Binding this target means covering a mostly greasy helical surface without neglecting the charges around it. Phenylalanine, alanine, isoleucine and tyrosine side chains offer a place to bury nonpolar groups, while glutamate, aspartate and arginine residues nearby ask for partners of opposite charge. Loops beside the helices also expose backbone groups that can take part in hydrogen bonds. A good binder has to meet all of these demands at once.

The target is a WH2 domain-containing protein from Agaricomycetes. Every structure and every binding effect described here is computed; nothing has been measured in a laboratory.

Target sequence: MPSKLAFLQALIIELGLYTSMPSLPNSLRAAKAVLKSQVFLNVRDYLAVRQQGVDALREVMHPSRSALMREIRGGKKAPRKTVKDRGLDVLLVTCYR

The first baseline is a 63-residue minibinder that lays two helices against this surface, with a short loop leading into the first.

Starting binder: SEDFSLEELKEFLIRVKRSKRRAMPKPPKTASPSRVAKMKSQFNKVIKELSKEIKKEKKKELQ

The first mutant carries one swap, Phe4 to Met, in the binder's leading loop. Phe4 packs against the target's Phe7 and Arg86. The swap is favored by the calculation, and Met4 enters the baseline. It keeps Phe7, trades Arg86 for the target's Met1, and costs binder Phe12 its contact with Leu11. A likely reason is that methionine stays nonpolar while being more flexible than phenylalanine.

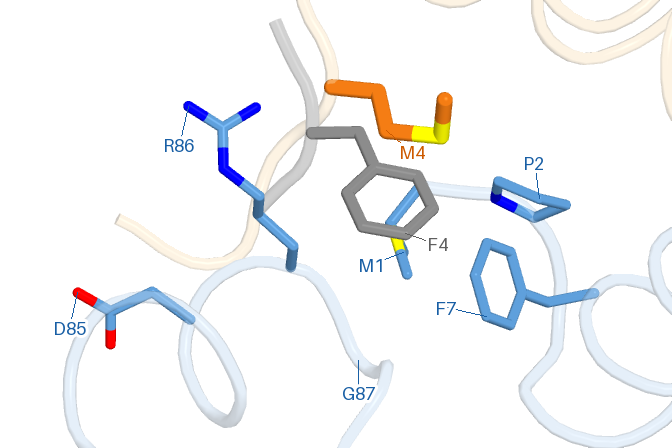
Phe4 to Met, with the old side chain in gray, the new one in orange and target residues including Met1, Phe7 and Arg86 in blue. In every panel, a dashed line is a polar contact in that particular model; a bond that most other predictions lack is treated as absent in the text.

The next mutant combines Glu11 to Lys, Pro28 to Leu and Glu53 to Tyr. Binder residues 11 and 28 have no steady target contact, whereas Glu53, on the second helix, hydrogen-bonds to the backbone of the target's Met1 and packs on Met1 and Pro2. Predicted affinity hardly changes, so the baseline stays. Tyr53 preserves all of Glu53's contacts, perhaps because its side chain also combines bulk with a polar group.

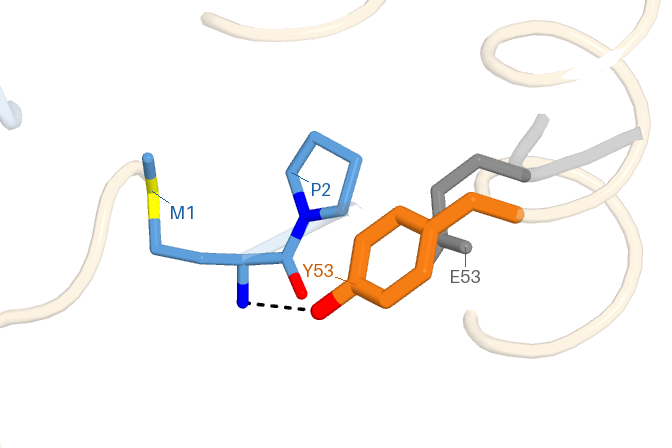
Glu53 to Tyr, beside the target's Met1 and Pro2.

Lys38 to Arg is tried alone. Lys38, on the second helix, only grazes the target's Ser23. The predicted effect is close to nil, and the baseline is kept. Arg38 brushes Pro22 instead, and elsewhere binder Glu8 loses a salt bridge with the target's Arg86. Since both side chains are long and positively charged, a small effect is unsurprising.

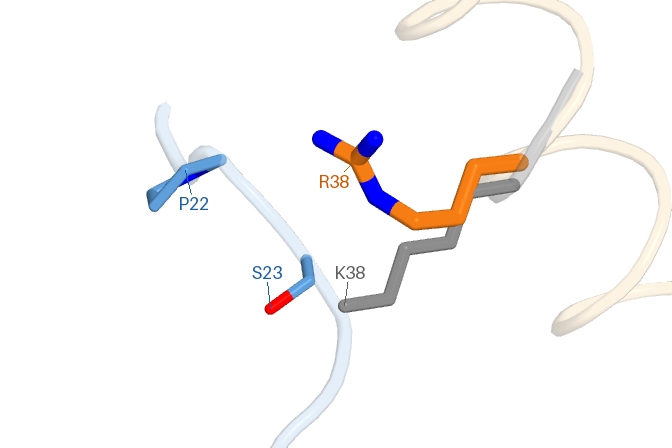
Lys38 to Arg, near the target's Pro22 and Ser23.

Three swaps come together in the next mutant: Glu2 to Leu, Glu11 to Asp and Phe12 to Asn. Glu2 lightly touches the target's Met1 and Asp85, Glu11 touches nothing steadily, and Phe12 packs on Phe7 and Ala10. The combination is predicted to impair binding severely and is dropped. The binder shifts; Asn12 keeps Phe7 and gains a hydrogen bond to Arg50 but loses Ala10. Placing a polar side chain on a nonpolar patch probably contributes, though the three swaps cannot be separated.

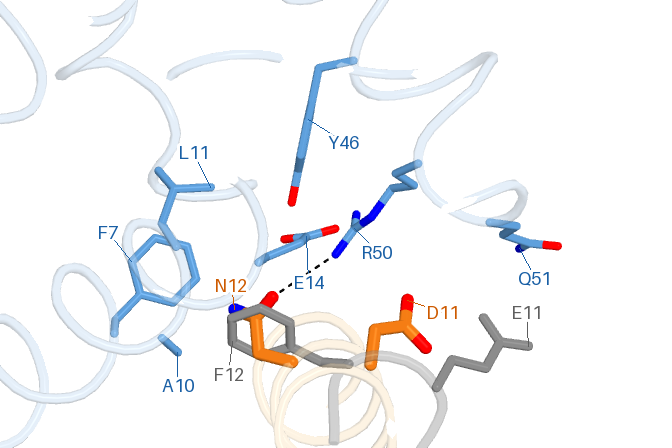
Phe12 to Asn and Glu11 to Asp, with target residues including Phe7, Ala10 and Arg50.

Met4 to Ser, Val16 to Ile and Glu53 to Asp make up another mutant. Met4 covers the target's Met1 and Phe7, Val16 sits against Ala10 and Ile13, and Glu53 holds Met1 and Pro2. The calculation strongly disfavors the trio, leaving the baseline as it was. The binder adopts a different placement: Ser4 has no steady contact, Ile16 meets Arg58, and Asp53 pairs with Arg86. Serine offers little nonpolar surface, which may matter, but no single swap can be blamed.

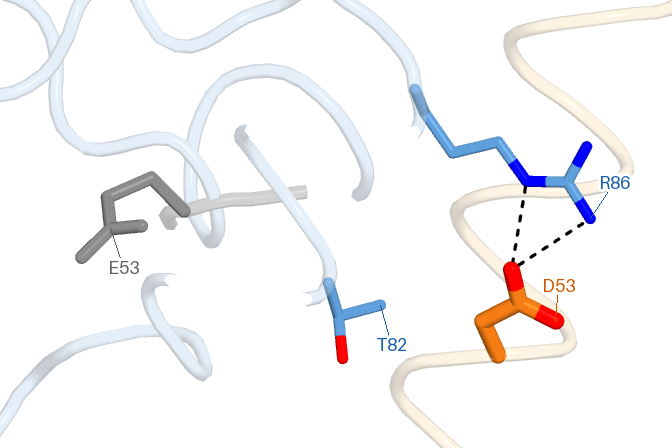
Glu53 to Asp, with the old binder laid onto the new pose near the target's Thr82 and Arg86.

Glu11 to Gln is paired with Leu50 to Tyr. Glu11 has no steady partner; Leu50, on the second helix, packs on the target's Pro2. This mutant is expected to be a much weaker binder, and it is not carried forward. Yet Tyr50 packs on Ala6, Phe7 and Ala10, while Met4 loses Phe7. The added contacts do not explain the result; tyrosine's larger size may disturb the neighboring packing.

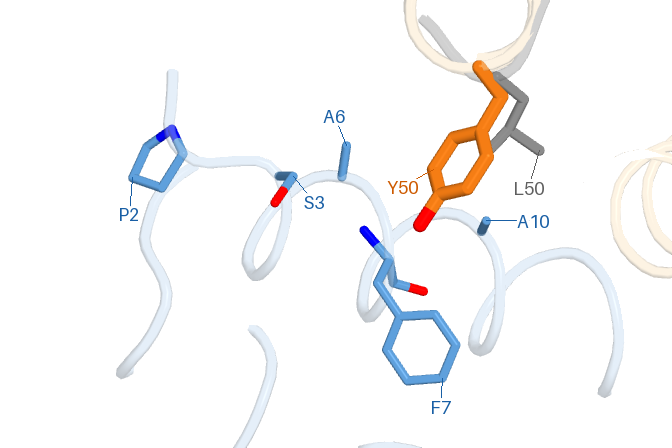
Leu50 to Tyr, among target residues including Pro2, Phe7 and Ala10.

Next come Arg15 to Tyr and Ser19 to Thr, both on the first helix. Arg15 forms a salt bridge with the target's Glu14, hydrogen-bonds to Tyr46 and packs on Glu14 and Arg50, despite the like charge of Arg50. Ser19 hydrogen-bonds to the backbone of Glu14. Predicted affinity falls sharply, and the baseline stands. The model finds no placement it can trust, so new contacts cannot be read. Tyrosine does remove the positive charge that faces Glu14, a plausible part of the cost.

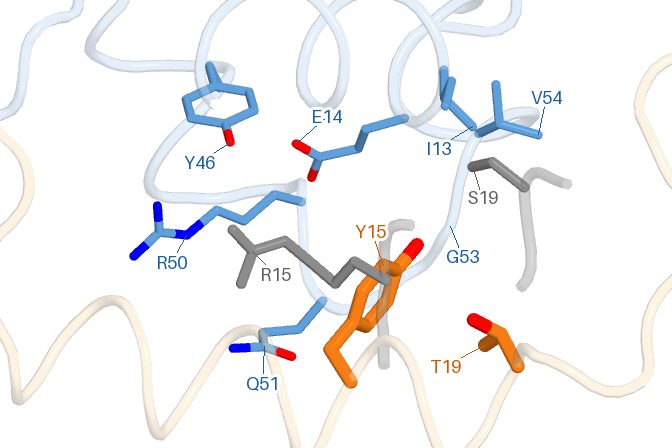
Arg15 to Tyr and Ser19 to Thr, laid onto the earlier pose near target residues including Glu14, Tyr46 and Arg50.

The same arginine changes in a mutant with Arg15 to Leu and Lys38 to Thr. Arg15 still has the contacts just described, and Lys38 still only skims Ser23. The predicted effect is strongly negative, so both swaps are discarded. Leu15 rests on the target's Glu14 and Arg50 but has neither the salt bridge nor the hydrogen bond, while Thr38 touches Ser23 as lightly as before. A nonpolar side chain between charged ones is a likely liability.

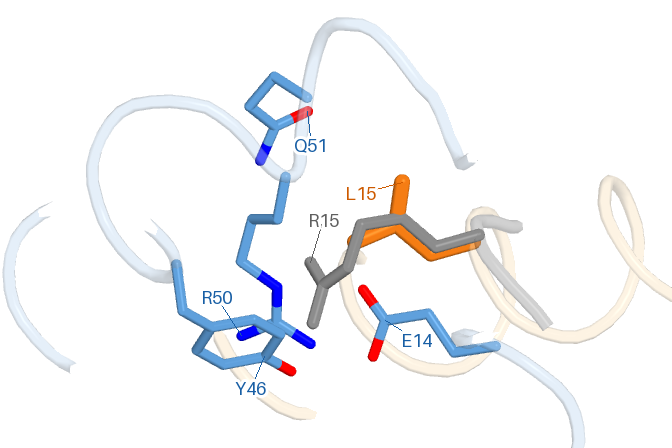
Arg15 to Leu, beside the target's Glu14, Tyr46, Arg50 and Gln51.

Val16 to Thr, Phe43 to Met and Glu53 to Ser are then combined. Val16 packs on the target's Ala10 and Ile13; Phe43, on the second helix, packs on Ile13, Tyr18 and Leu24; Glu53 again holds Met1 and Pro2. The trio is predicted to impair binding badly, and the baseline does not move. Without a reliable modelled pose, the contacts cannot show which swap matters most.

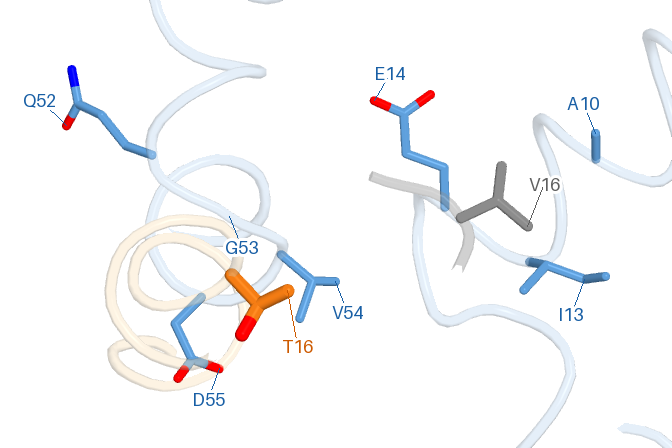
Val16 to Thr, laid onto the earlier pose near target residues including Ala10 and Ile13.

Arg15 to Ile is joined by Arg22 to Gln. Besides Arg15's links to Glu14 and Tyr46, this mutant alters Arg22, which forms a salt bridge with the target's Asp55 and packs on Val54. The calculation disfavors the pair by a wide margin, and neither swap is kept. Ile15 packs only on Glu14, Gln22 has no steady contact, and binder residues Arg18 and Ser19 lose their hydrogen bonds to the target's backbone. Both swaps remove a positive charge facing an acidic residue, which probably hurts.

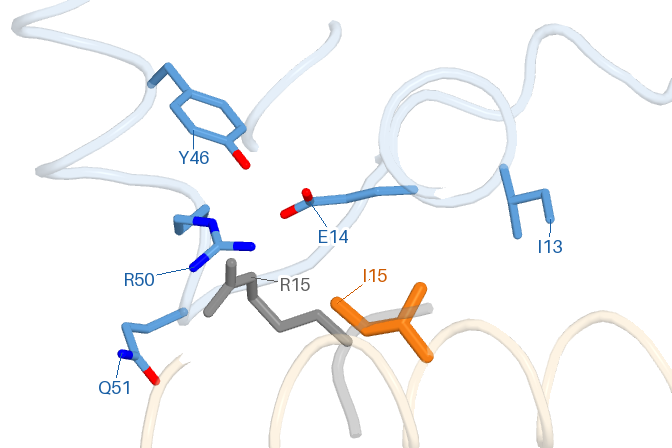
Arg15 to Ile, near target residues including Ile13, Glu14, Tyr46 and Arg50.

Another trio is Glu2 to Leu, Arg18 to Leu and Arg22 to Lys. Glu2 grazes the target's Met1 and Asp85, Arg18 hydrogen-bonds to the backbone of Gln51, and Arg22 pairs with Asp55. The result is expected to be a far weaker binder, so the baseline survives. No dependable pose emerges. Leucine cannot replace Arg18's hydrogen bond, but lysine retains Arg22's charge, and the share of each swap is unknown.

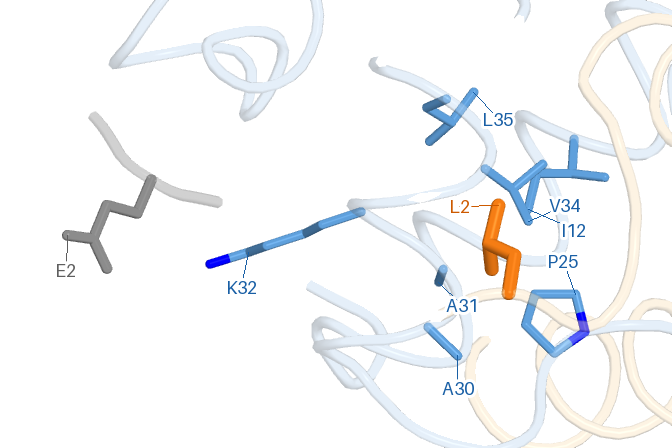
Glu2 to Leu, laid onto the earlier pose, with target residues including Pro25, Lys32 and Leu35.

Ser19 to Leu and Glu53 to Met come as a pair. Ser19 holds the backbone of the target's Glu14 and packs on that residue; Glu53 does the same with Met1 while also packing on Pro2. Predicted affinity decreases greatly, and the pair is rejected. The binder shifts, Leu19 packs on Ile13 and Glu14, and Met53 moves to Ser3. Both swaps give up polar side chains that hydrogen-bond to the target, a possible cause.

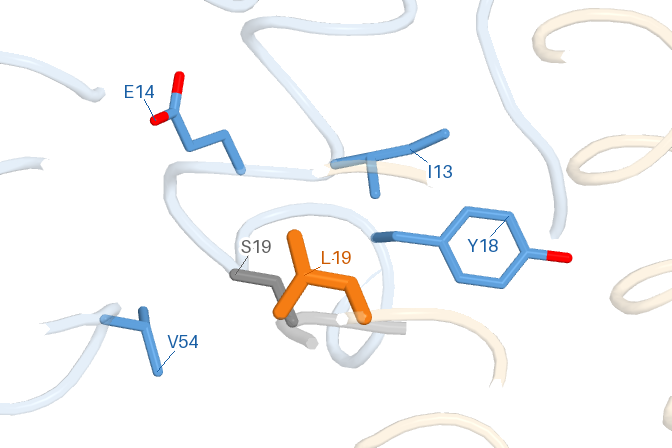
Ser19 to Leu, near the target's Ile13, Glu14, Tyr18 and Val54.

Arg22 to Gln now stands alone. In the baseline, Arg22 packs on the target's Val54 and Asp55 and forms a salt bridge with Asp55. This single swap is predicted to impair binding severely, and Arg22 remains. The model gives no trustworthy placement for the mutant. Glutamine is polar but uncharged, so the lost ionic attraction to Asp55 is the likely reason.

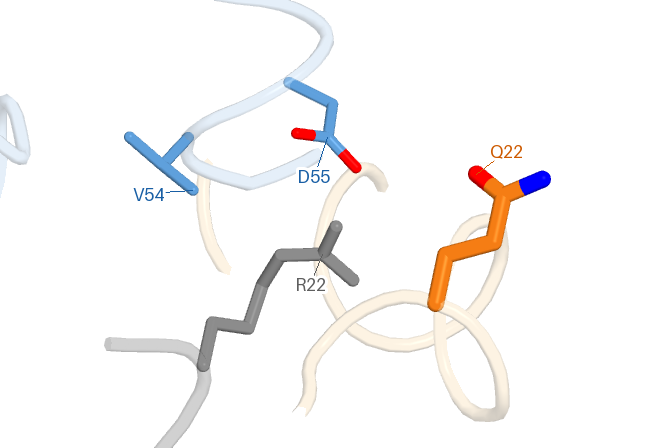
Arg22 to Gln, laid onto the earlier pose beside the target's Val54 and Asp55.

Asp3 to Arg, Arg18 to Leu and Ser19 to Leu form the next mutant. Asp3 barely reaches the target's Met1, while Arg18 and Ser19 hydrogen-bond to the backbones of Gln51 and Glu14. The calculation disfavors this set heavily, and the baseline is unchanged. In a shifted pose, Leu18 packs on Arg50 and Gln51, and Leu19 on Ala10 and Glu14. Nonpolar contact apparently does not repay the lost hydrogen bonds, although the swaps remain entangled.

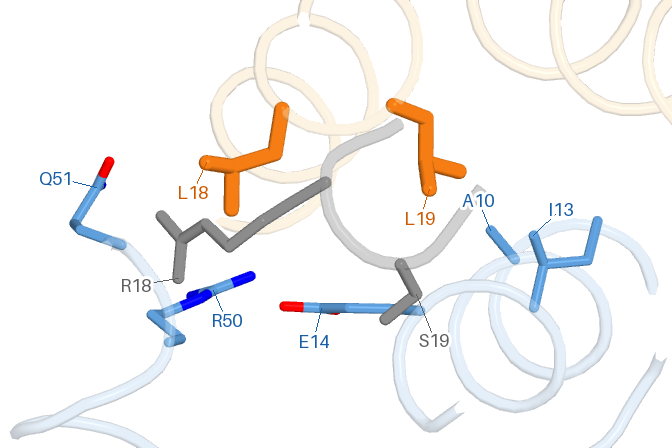
Ser19 to Leu and Arg18 to Leu, with the old binder laid onto the new pose near target residues including Glu14, Arg50 and Gln51.

Pro27 to Leu, Lys38 to Arg and Phe43 to Met are tested together. Pro27, near the end of the first helix, has no steady contact; Lys38 skims Ser23; Phe43 packs on the target's Ile13, Tyr18 and Leu24. The trio is predicted to improve binding, and all three swaps join the baseline. Leu27 packs on Thr19, Arg38 lightly touches Pro22 and Ser23, and Met43 keeps Ile13 and Tyr18. Binder Lys26 also gains a salt bridge with Asp55. New nonpolar contact from Leu27 may help, but credit belongs to the set.

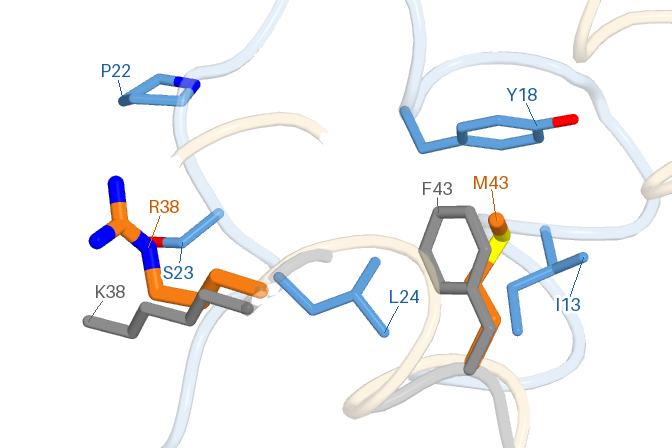
Phe43 to Met and Lys38 to Arg, near target residues including Ile13, Tyr18 and Ser23.

On this new baseline, Ser1 to Tyr is combined with Arg38 to Tyr. Ser1 loosely touches the target's Met1, Lys84, Asp85 and Gly87, and Arg38 skims Pro22 and Ser23. The pair is expected to be a weaker binder, and it is set aside. Tyr1 packs on Lys4 and Gly87, and Tyr38 touches the same two residues as Arg38. Met39 loses its packing on Met21, but the contacts give no clear reason for the decline.

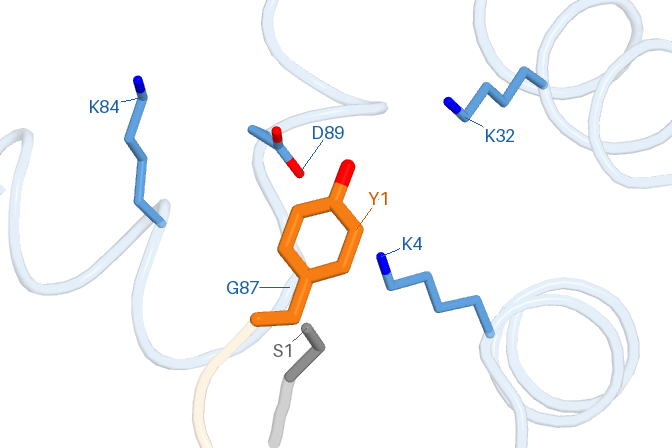
Ser1 to Tyr, with the old binder laid onto the new pose near target residues including Lys4 and Gly87.

Glu11 to Asp, Phe12 to Leu and Ser19 to Gly follow. Glu11 grazes the target's Gln51, Phe12 packs on Phe7 and Ala10, and Ser19 hydrogen-bonds to the backbone of Glu14. The calculation sees no real difference, so the baseline remains. Asp11 gains a hydrogen bond to Gln51, Leu12 keeps both of Phe12's contacts, and Gly19 barely touches Ile13. Leucine is nonpolar like phenylalanine, which fits its apparent tolerance here.

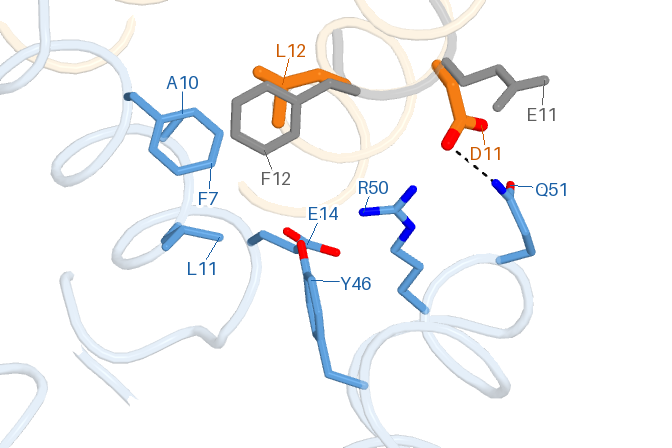
Phe12 to Leu and Glu11 to Asp, among target residues including Phe7, Ala10 and Gln51.

Lys26 to Glu is paired with Lys59 to Arg. Lys26, on the first helix, forms a salt bridge with the target's Asp55; Lys59, on the second, has no steady contact. The predicted effect is positive, and both swaps are carried forward. Glu26 forms a salt bridge with Arg58 and a hydrogen bond to Thr19, while Arg59 still touches nothing steadily. Reversing the charge exchanges one ionic partner for another, and the contacts suggest, without proving, that residue 26 matters more.

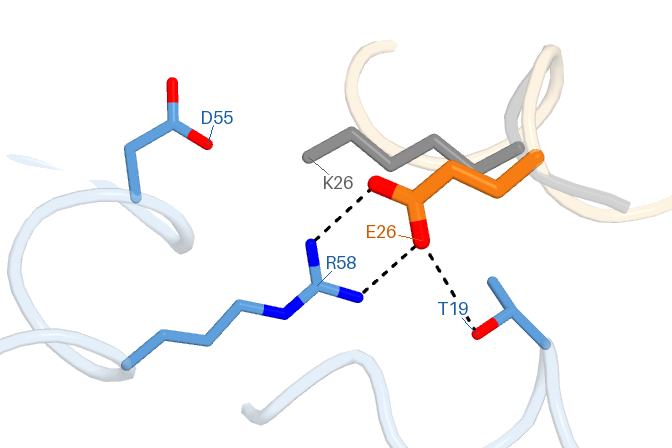
Lys26 to Glu, near the target's Thr19, Asp55 and Arg58.

This last mutant is the overall best, with a predicted affinity far above that of the starting binder. It carries Met4, Glu26, Leu27, Arg38, Met43 and Arg59.

Final binder: SEDMSLEELKEFLIRVKRSKRRAMPELPKTASPSRVARMKSQMNKVIKELSKEIKKEKRKELQ

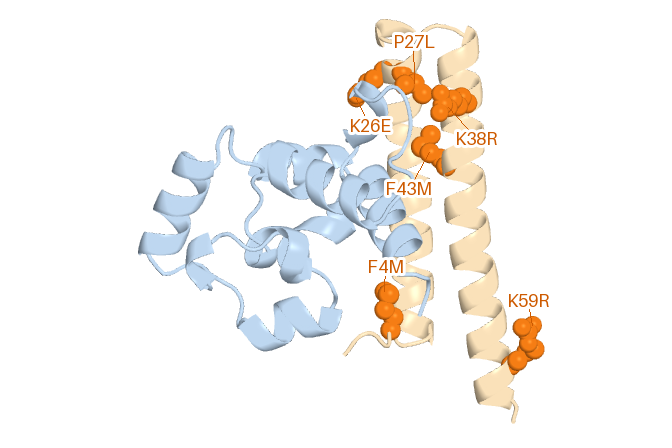
The whole final complex, with the target in pale blue, the binder in pale orange and the side chains that differ from the start as orange spheres.

For this target, the predictions favor a nonpolar core framed by well-placed charges. Along the core, they favor methionine at binder position 4 and accept phenylalanine or leucine at 12. Valine at 16 and leucine at 50 remain the best choices found, and methionine at 43 belongs to a favored set. Polar replacements at 4, 12 and 16 appear only in combinations that fare much worse, so they are best avoided, with some doubt about each one's share.

Around that core, charge matters. Arg22, facing the target's Asp55, has the clearest support, because replacing it with neutral glutamine is very costly even alone. Arg15, facing Glu14, is probably important too: tyrosine, leucine and isoleucine all accompany large predicted losses, though never in isolation. Glutamate at 26 suits Arg58 and Thr19, within a favored pair.

Hydrogen bonds to the target's backbone deserve care. Arginine at 18 and glutamate at 53 are the safer choices, although tyrosine at 53 seems tolerable. Position 19 favors a small residue: serine works, glycine appears acceptable, and leucine occurs only in poor combinations. At the rim, position 38 accepts either lysine or arginine. The broader lesson is that extra contacts alone do not predict a better binder; the side chain's size and charge must also suit its neighbors.